Q: What surface does this antibody Fv cover on its target, a HalOD1 output domain-containing protein from Halostella?

The target sequence, possibly one domain of the protein: MTVKRQATNRGRGEDDPDEPASTERARIGDPESYETASAAVVAALAEARNVDPTDLPPLFDWVDPDALDSVVRAATVRFRYAELLVTASADAVVVRDPAD

The starting Fv: VH: QVQLQESGPGLVKPSETLSLTCTVSGYSISSSFLLGWIRQPPGKGLEWIGSISHSGGTSYNPSLKTRVTISVDTSKNQFSLKLSSVTAADTAVYYCARRDLPLVYDNEPLPEQQYIWGQGTMVTVSS VL: QSALTQPPSASGSPGQSVTISCTGTSSDVKYIGYVSWYQQHPGKAPKLMIYEVSKRPSGVPDRFSGSKSGNTASLTVSGLQAEDEADYYCSSRNSKGTLVFGGGTKLTVL

Modelled complex:
Amino acid sequence: MTVKRQATNRGRGEDDPDEPASTERARIGDPESYETASAAVVAALAEARNVDPTDLPPLFDWVDPDALDSVVRAATVRFRYAELLVTASADAVVVRDPAD
Amino acid sequence: QVQLQESGPGLVKPSETLSLTCTVSGYSISSSFLLGWIRQPPGKGLEWIGSISHSGGTSYNPSLKTRVTISVDTSKNQFSLKLSSVTAADTAVYYCARRDLPLVYDNEPLPEQQYIWGQGTMVTVSS
Amino acid sequence: QSALTQPPSASGSPGQSVTISCTGTSSDVKYIGYVSWYQQHPGKAPKLMIYEVSKRPSGVPDRFSGSKSGNTASLTVSGLQAEDEADYYCSSRNSKGTLVFGGGTKLTVL
Repeated sequence: MTVKRQATNRGRGEDDPDEPASTERARIGDPESYETASAAVVAALAEARNVDPTDLPPLFDWVDPDALDSVVRAATVRFRYAELLVTASADAVVVRDPAD
Repeated sequence: QVQLQESGPGLVKPSETLSLTCTVSGYSISSSFLLGWIRQPPGKGLEWIGSISHSGGTSYNPSLKTRVTISVDTSKNQFSLKLSSVTAADTAVYYCARRDLPLVYDNEPLPEQQYIWGQGTMVTVSS
Repeated sequence: QSALTQPPSASGSPGQSVTISCTGTSSDVKYIGYVSWYQQHPGKAPKLMIYEVSKRPSGVPDRFSGSKSGNTASLTVSGLQAEDEADYYCSSRNSKGTLVFGGGTKLTVL
């Protein structure tokens, strides 16, 4: 499974050492090992917040889990979970602090 | 611009079922969002009742869960609230509220979530 | 409610700043940026003023600001104006995932 395509990161300011970068908080590298993409996202968020998954606010406050589970099979998508930015695909789920 | 309108009977007898509808207008039903029901007894604070996504996933306040059902009719862009076995304690203004759930492709800007409330409808439980 | 405590009232003169607190226990209010603030004028629906601790929706003036320290969130209204007189509610989720509201603070502009 391929990792997220990198084309967008290199073309804008990657050579500027003063530009802030987002911080990766968690990564699930095999989301297909989970029952659903939503389950992989919950696992990644629990890792990012260092909490038990049952202590997370419900995922559906930020994204429709059925829509997420469906679209991830064919696309890379992004959404917010509170202050965190989630990027999800069949290949990986990545949770980051957004760059400001 | 999205608009929300609550409708239903303003008076319900004790022990009966309170039934309300929230109609969402102003854009396509294909947009991803979460609809919540919140109530406010006269002169008191706000209480969350529950939420439903446009695809039908629900979450309920545990204190009300045994009496509450929230459902969606996506073909009519309508959401319903049913609260069974009502008492005078269920007298309140009932609001529906909408929270956008943006989900974008990797190459798209991620829009700000919008939060929109209906005007509210008063429901009185009285004999 | 049980999870979030607000003072019942606050006041200030026009042009001054007022801060309203919202305090929970560590088990009931998570540090993960979920606190929201609502303004409610009498007879009107609540209006979202602040979400995710400190973010303002479009159309909310920057004199409304939010912050958090430990288990306490704060809403600050600077440059106080007469129309700011309203009830203010904080909200978050408790440790069971239930959305909860604070008891509300009546802000009076003197």

A: It covers a helical stretch around F60, D61 and W62, a hydrophobic patch including V63, A67 and L68, and a strand bearing R78 and R80. Binder residues are marked VH or VL, target residues are unmarked, and numbering runs sequentially along each chain. Every structure and binding effect here is computed, not measured. Each variant is compared with its parent, the best design so far.

Q: What do VH L101->R, VH V104->E and VL E52->D do together?

A: VH L101 rests against D61, W62 and V63, VH V104 against R78, and VL E52 against A82. Computed binding goes down sharply. The arginine hydrogen-bonds to the F60 backbone, but the glutamate keeps only its backbone bond to R78 and the aspartate loses contact. Replacing two hydrophobic side chains with charges may be the cost.

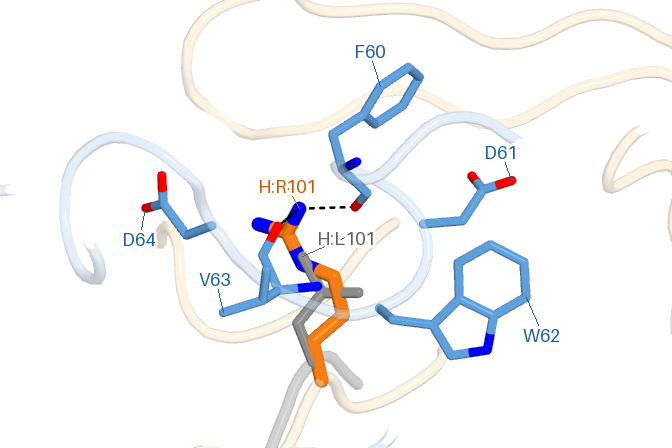
VH L101->R beside target residues F60 to D64, with the old side chain gray, the new one orange and the target blue. Dashes in these pictures mark polar contacts in a single prediction; some don't hold up in repeat predictions, and the text doesn't count them.

Q: And VH S32->Y, VH S59->V and VH D106->W?

A: VH S32 grazes D64, VH S59 meets F60, and VH D106 has a backbone bond to T76 and a salt bridge to R78. This is a large predicted loss. The tyrosine reaches V63 and D64, but the F60 contact and that salt bridge disappear, and the binder moves. No single cause stands out.

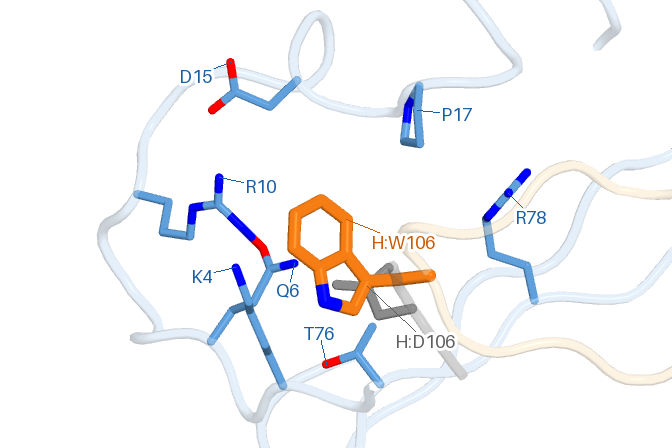
VH D106->W with target residues including T76 and R78.

Q: How about VH S32->D, VH L34->F and VH E108->D?

A: Besides VH S32 near D64, this changes VH L34, which lies against F60 and D61, and VH E108, whose backbone bonds to R78. The variant scores far below the parent. Its placement is too uncertain to read contacts from, though an aspartate near D64 could be repelled.

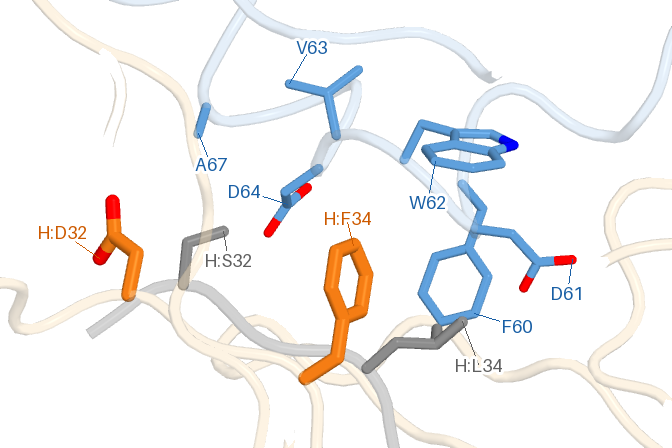
VH L34->F and VH S32->D near target residues F60 to D64 and A67.

Q: What about VH S53->D, VL K30->L and VL E52->A?

A: VH S53 brushes D64, VL K30 brushes D55, and VL E52 touches A82. Predicted binding is much weaker, with no dependable model of the complex. Adding an acid and removing a lysine near target aspartates may be unfavorable.

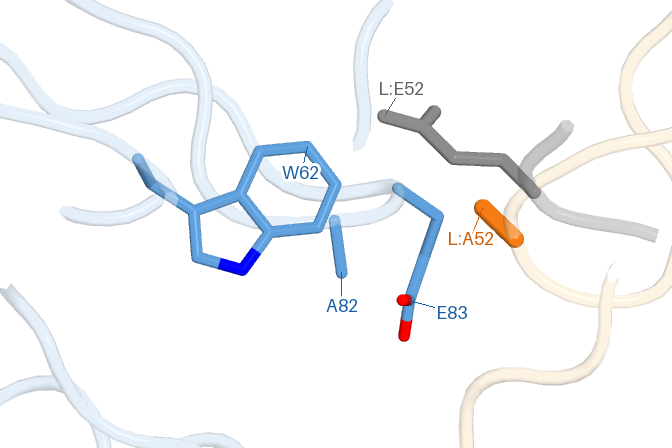
VL E52->A near the target's W62, A82 and E83.

Q: What follows from VH S32->Q, VH L34->F and VH P109->V?

A: The serine skims D64, the leucine contacts F60 and D61, and the proline skims R78. The set is predicted to be very harmful, and again the docking is unreliable. Both variants with VH L34->F behave this way, hinting at too little room for a ring, though neither isolates it.

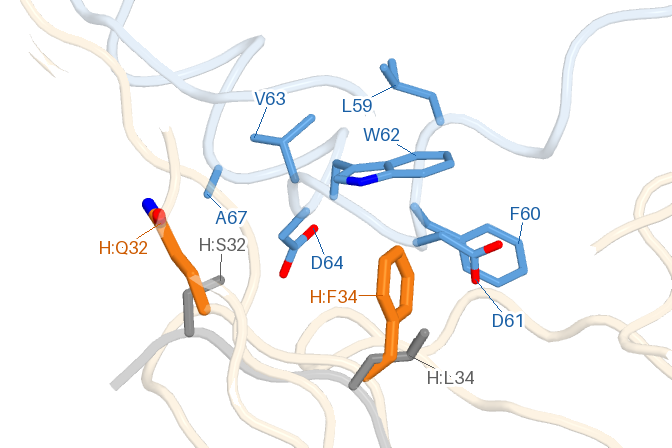
VH L34->F and VH S32->Q, overlaid on the parent's pose, near target residues L59 to D64.

Q: And VH L101->W, VH Y105->N and VH E108->P?

A: In CDR-H3, VH L101 covers D61 to V63, VH Y105 touches V71 and A75, and VH E108 bonds to R78. Computed binding drops steeply, and no trustworthy arrangement emerges. A bulky tryptophan or a new proline could distort the loop.

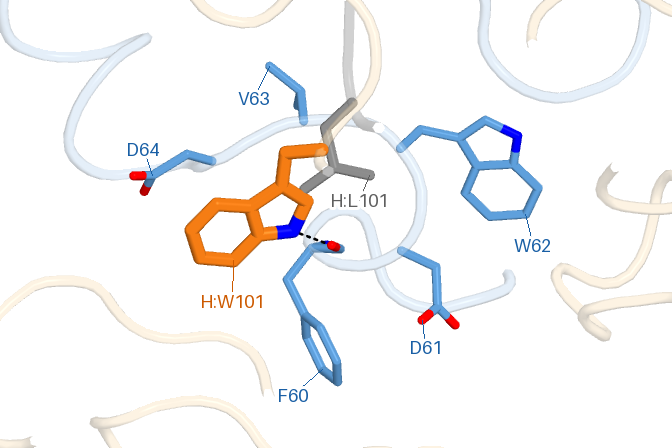
VH L101->W beside target residues F60 to D64.

Q: What happens with VH Y105->P, VH L110->F and VL G33->L?

A: VH Y105 leans on V71 and A75, VH L110 lies along R78, F79 and R80, and VL G33 grazes A82 and E83. This is a predicted gain, and it becomes the parent. The phenylalanine extends to L85, the proline only skims T76 to R78, and the leucine makes no lasting contact. VL E52 gains a salt bridge to R80 and VL R93 reaches W62, although two backbone bonds to R80 go. Broader coverage of the strands may help, but the three substitutions share the credit.

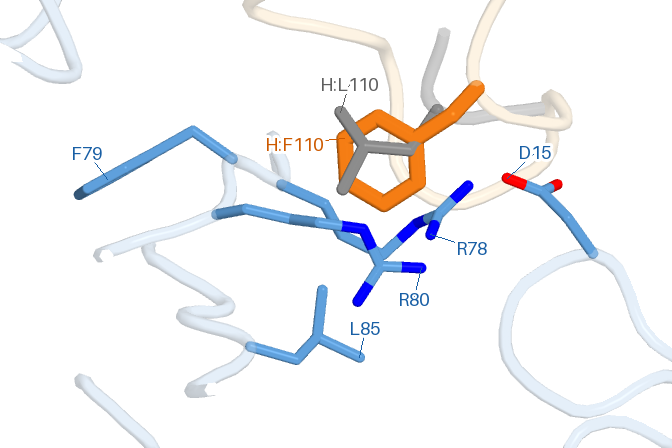
VH L110->F with the target's R78, F79, R80 and L85.

Q: What does VL Y34->W do alone?

A: In the new parent, VL Y34 touches W62, A82 and E83. Predicted binding is weaker. The tryptophan gains R80 and a hydrogen bond to the A82 backbone but leaves W62, suggesting that the aromatic contact is worth more.

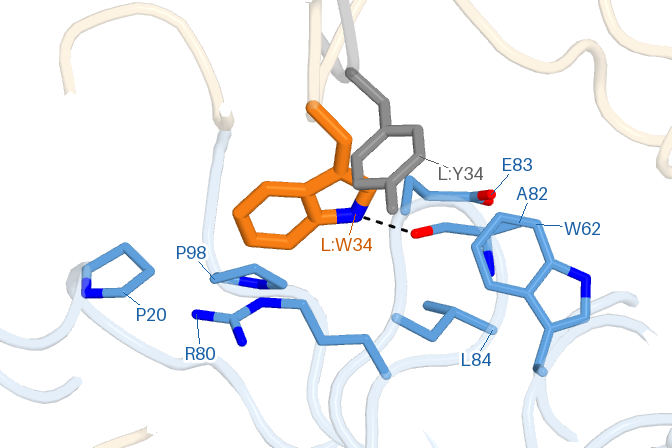
VL Y34->W among target residues including W62, R80, A82 and E83.

Q: And VH G57->S?

A: This CDR-H2 glycine hardly reaches F60. Computed binding goes up, so the serine is carried forward in the next parent. It sits against F60, probably filling a small gap that glycine leaves beside the ring.

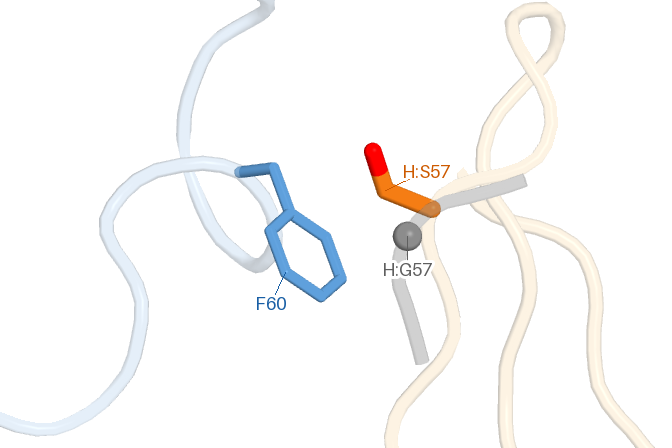
VH G57->S beside the target's F60.

Q: How do VH S59->R, VH R99->L and VH D106->N fare?

A: VH S59 now touches F60 and hydrogen-bonds to D61. VH R99 bonds to the D61 backbone and meets W62, while VH D106 pairs with R78. The variant scores far below the parent. The new arginine forms a salt bridge with D61, but the leucine loses contact, the asparagine gives up R78, and the binder is displaced. Disturbing the bonds around D61 is a plausible cause.

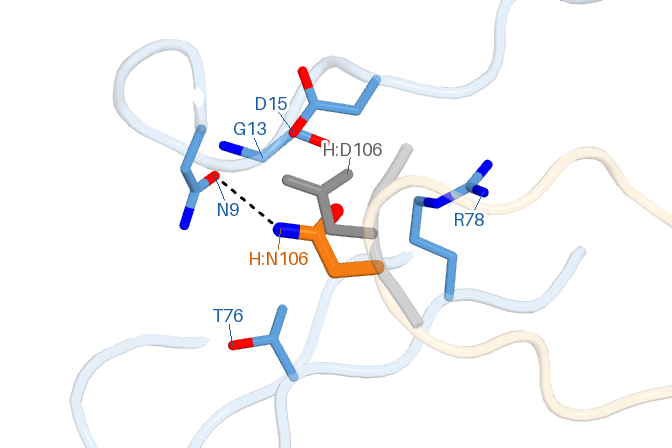
VH D106->N near the target's T76 and R78, with the parent overlaid on the new pose.

Q: What about VH P102->L?

A: This proline only brushes R78 and F79. The result is a large predicted loss. The leucine just grazes F79, yet the binder repositions, VH R99 leaves W62 and VH D106 loses its salt bridge. Proline's rigidity probably holds CDR-H3 in shape.

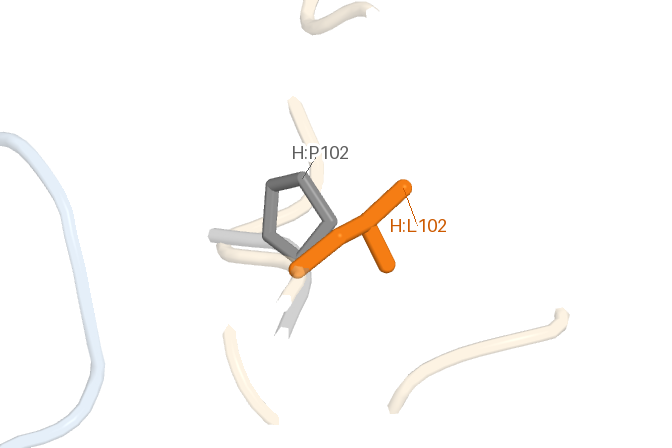
VH P102->L, with no target residue near enough to be drawn.

Q: And VH S59->R by itself?

A: The serine contacts F60 and hydrogen-bonds to D61. The substitution is predicted to be very harmful. Arginine keeps F60 and makes a salt bridge with D61, but VH S31 and VH H54 lose their contacts with D64. The long side chain may unseat its neighbors, outweighing the charge pair.

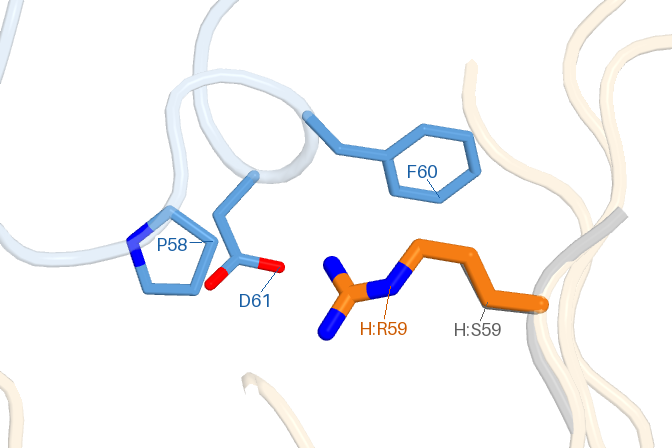
VH S59->R near the target's P58, F60 and D61, with the parent overlaid on the new pose.

Q: What does VL Y31->S change?

A: The tyrosine has no consistent contact with the target. Computed binding is about the same, and the parent stays. Serine makes none either, so this position seems to contribute little.

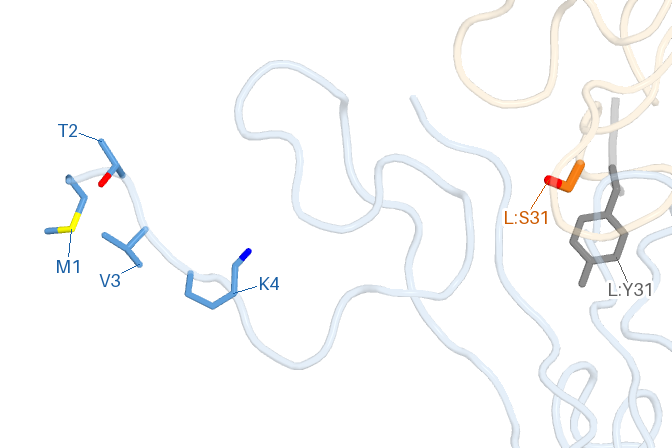
VL Y31->S with target residues M1 to K4.

Q: And combining VH P102->L, VL Y31->S and VL Y34->E?

A: VH P102 skims the strand, VL Y31 is free, and VL Y34 rests on W62 and A82. Predicted binding is far weaker. The glutamate keeps both contacts and adds a backbone bond to E83, but the R78 salt bridge goes. Losing the proline could suffice, so the glutamate's effect is unclear.

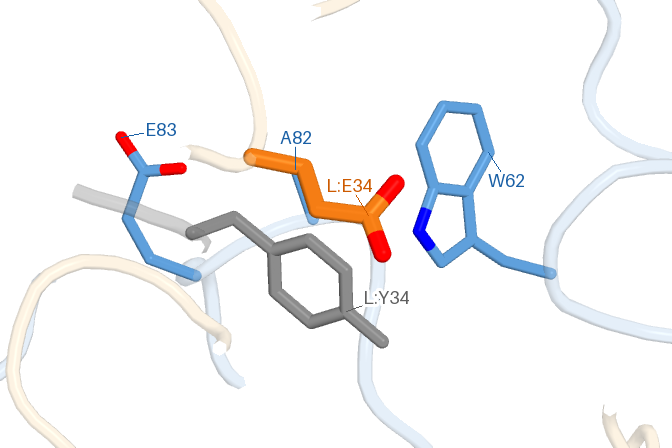
VL Y34->E near the target's W62, A82 and E83.

Q: What about VH D106->A?

A: The aspartate bonds to T76 backbone to backbone and forms a salt bridge with R78. The substitution is predicted to be harmless, with no real gain, so the parent is kept. Alanine preserves the T76 contacts, and VH L103 picks up V71. The salt bridge appears dispensable, making its loss an unlikely explanation for the earlier declines.

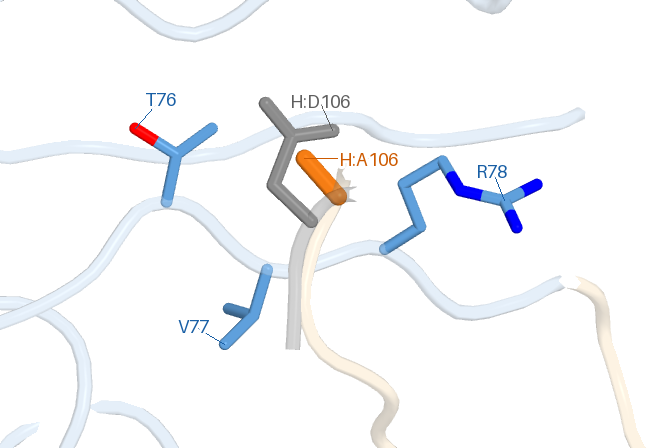
VH D106->A by the target's T76, V77 and R78, with the parent overlaid on the new pose.

Q: How about VH P102->N, VH D106->E and VL E52->S?

A: VH P102 brushes R78 and F79, while VH D106 and VL E52 form salt bridges with R78 and R80 respectively. Computed binding goes down heavily. Both bridges vanish, and VL Y34 leaves W62. A loosened loop is again a likely factor, perhaps compounded by losing the R80 pairing.

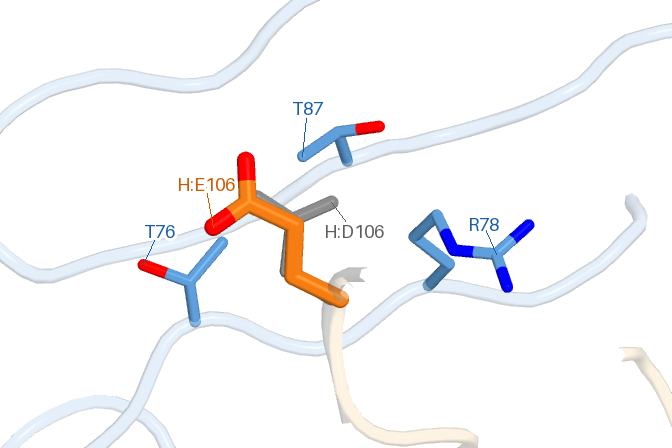
VH D106->E near the target's T76, R78 and T87.

Q: And VH S31->A, VH S55->D and VL S95->D?

A: VH S31 touches D64, VH S55 grazes it, and VL S95 skims D55 and P57. The variant scores below the parent. The alanine loses contact, the VL aspartate stays peripheral, and the VH aspartate lands near D64 and D66, where like charges probably repel.

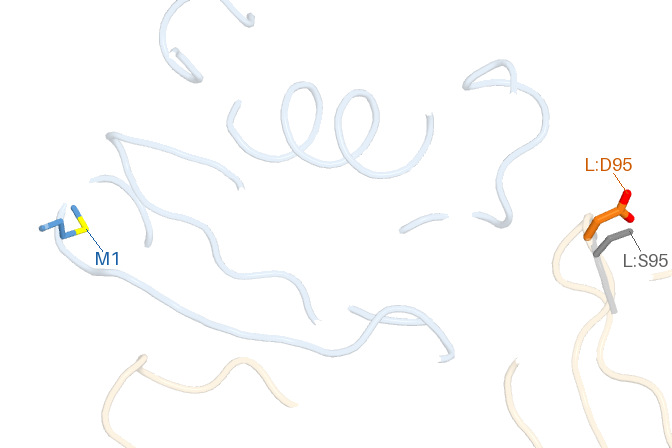
VL S95->D with the target's M1.

Q: Which design is best overall?

A: The one carrying VH G57->S, VH Y105->P, VH L110->F and VL G33->L. Its predicted binding is far stronger than the starting design's, and its interface is modelled with confidence.

Its sequence: VH: QVQLQESGPGLVKPSETLSLTCTVSGYSISSSFLLGWIRQPPGKGLEWIGSISHSGSTSYNPSLKTRVTISVDTSKNQFSLKLSSVTAADTAVYYCARRDLPLVPDNEPFPEQQYIWGQGTMVTVSS VL: QSALTQPPSASGSPGQSVTISCTGTSSDVKYILYVSWYQQHPGKAPKLMIYEVSKRPSGVPDRFSGSKSGNTASLTVSGLQAEDEADYYCSSRNSKGTLVFGGGTKLTVL

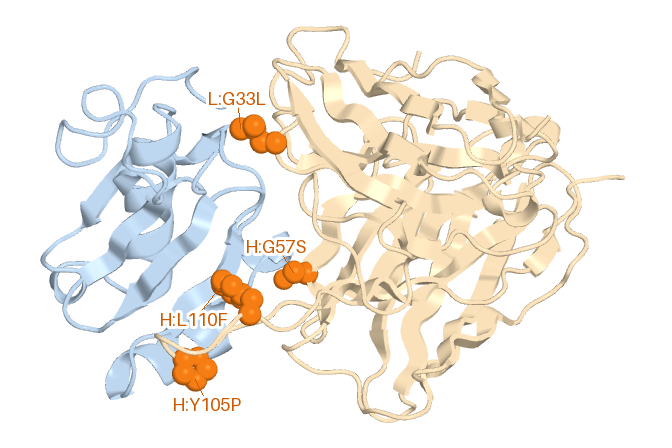
The whole final complex, with the target pale blue, the binder pale orange and side chains that differ from the start as orange spheres.

Q: What does this target want from a binder?

A: The predictions favor a CDR-H3 that follows the strand, with backbone bonds from VH V104 to R78 and from VH position 106 to T76, where aspartate or alanine serves. VH P102 appears to brace it. Hydrophobic side chains suit the nearby surface: VH L101 on W62, VH L103 in the patch of V63, A67, L68, V77 and F79, and VH F110 reaching L85.

Around F60 and D61, they favor small serines at VH 57 and 59, and the best design keeps VH L34, VH R99 and VL R93. VL Y34 covers W62, and VL E52 pairs with R80.

They argue against replacing VH P102, arginine at VH 59 and tryptophan at VL 34. Less certainly, since these come only in combinations, they disfavor extra acids near D64 and bulkier residues at VH 34 and VH 101.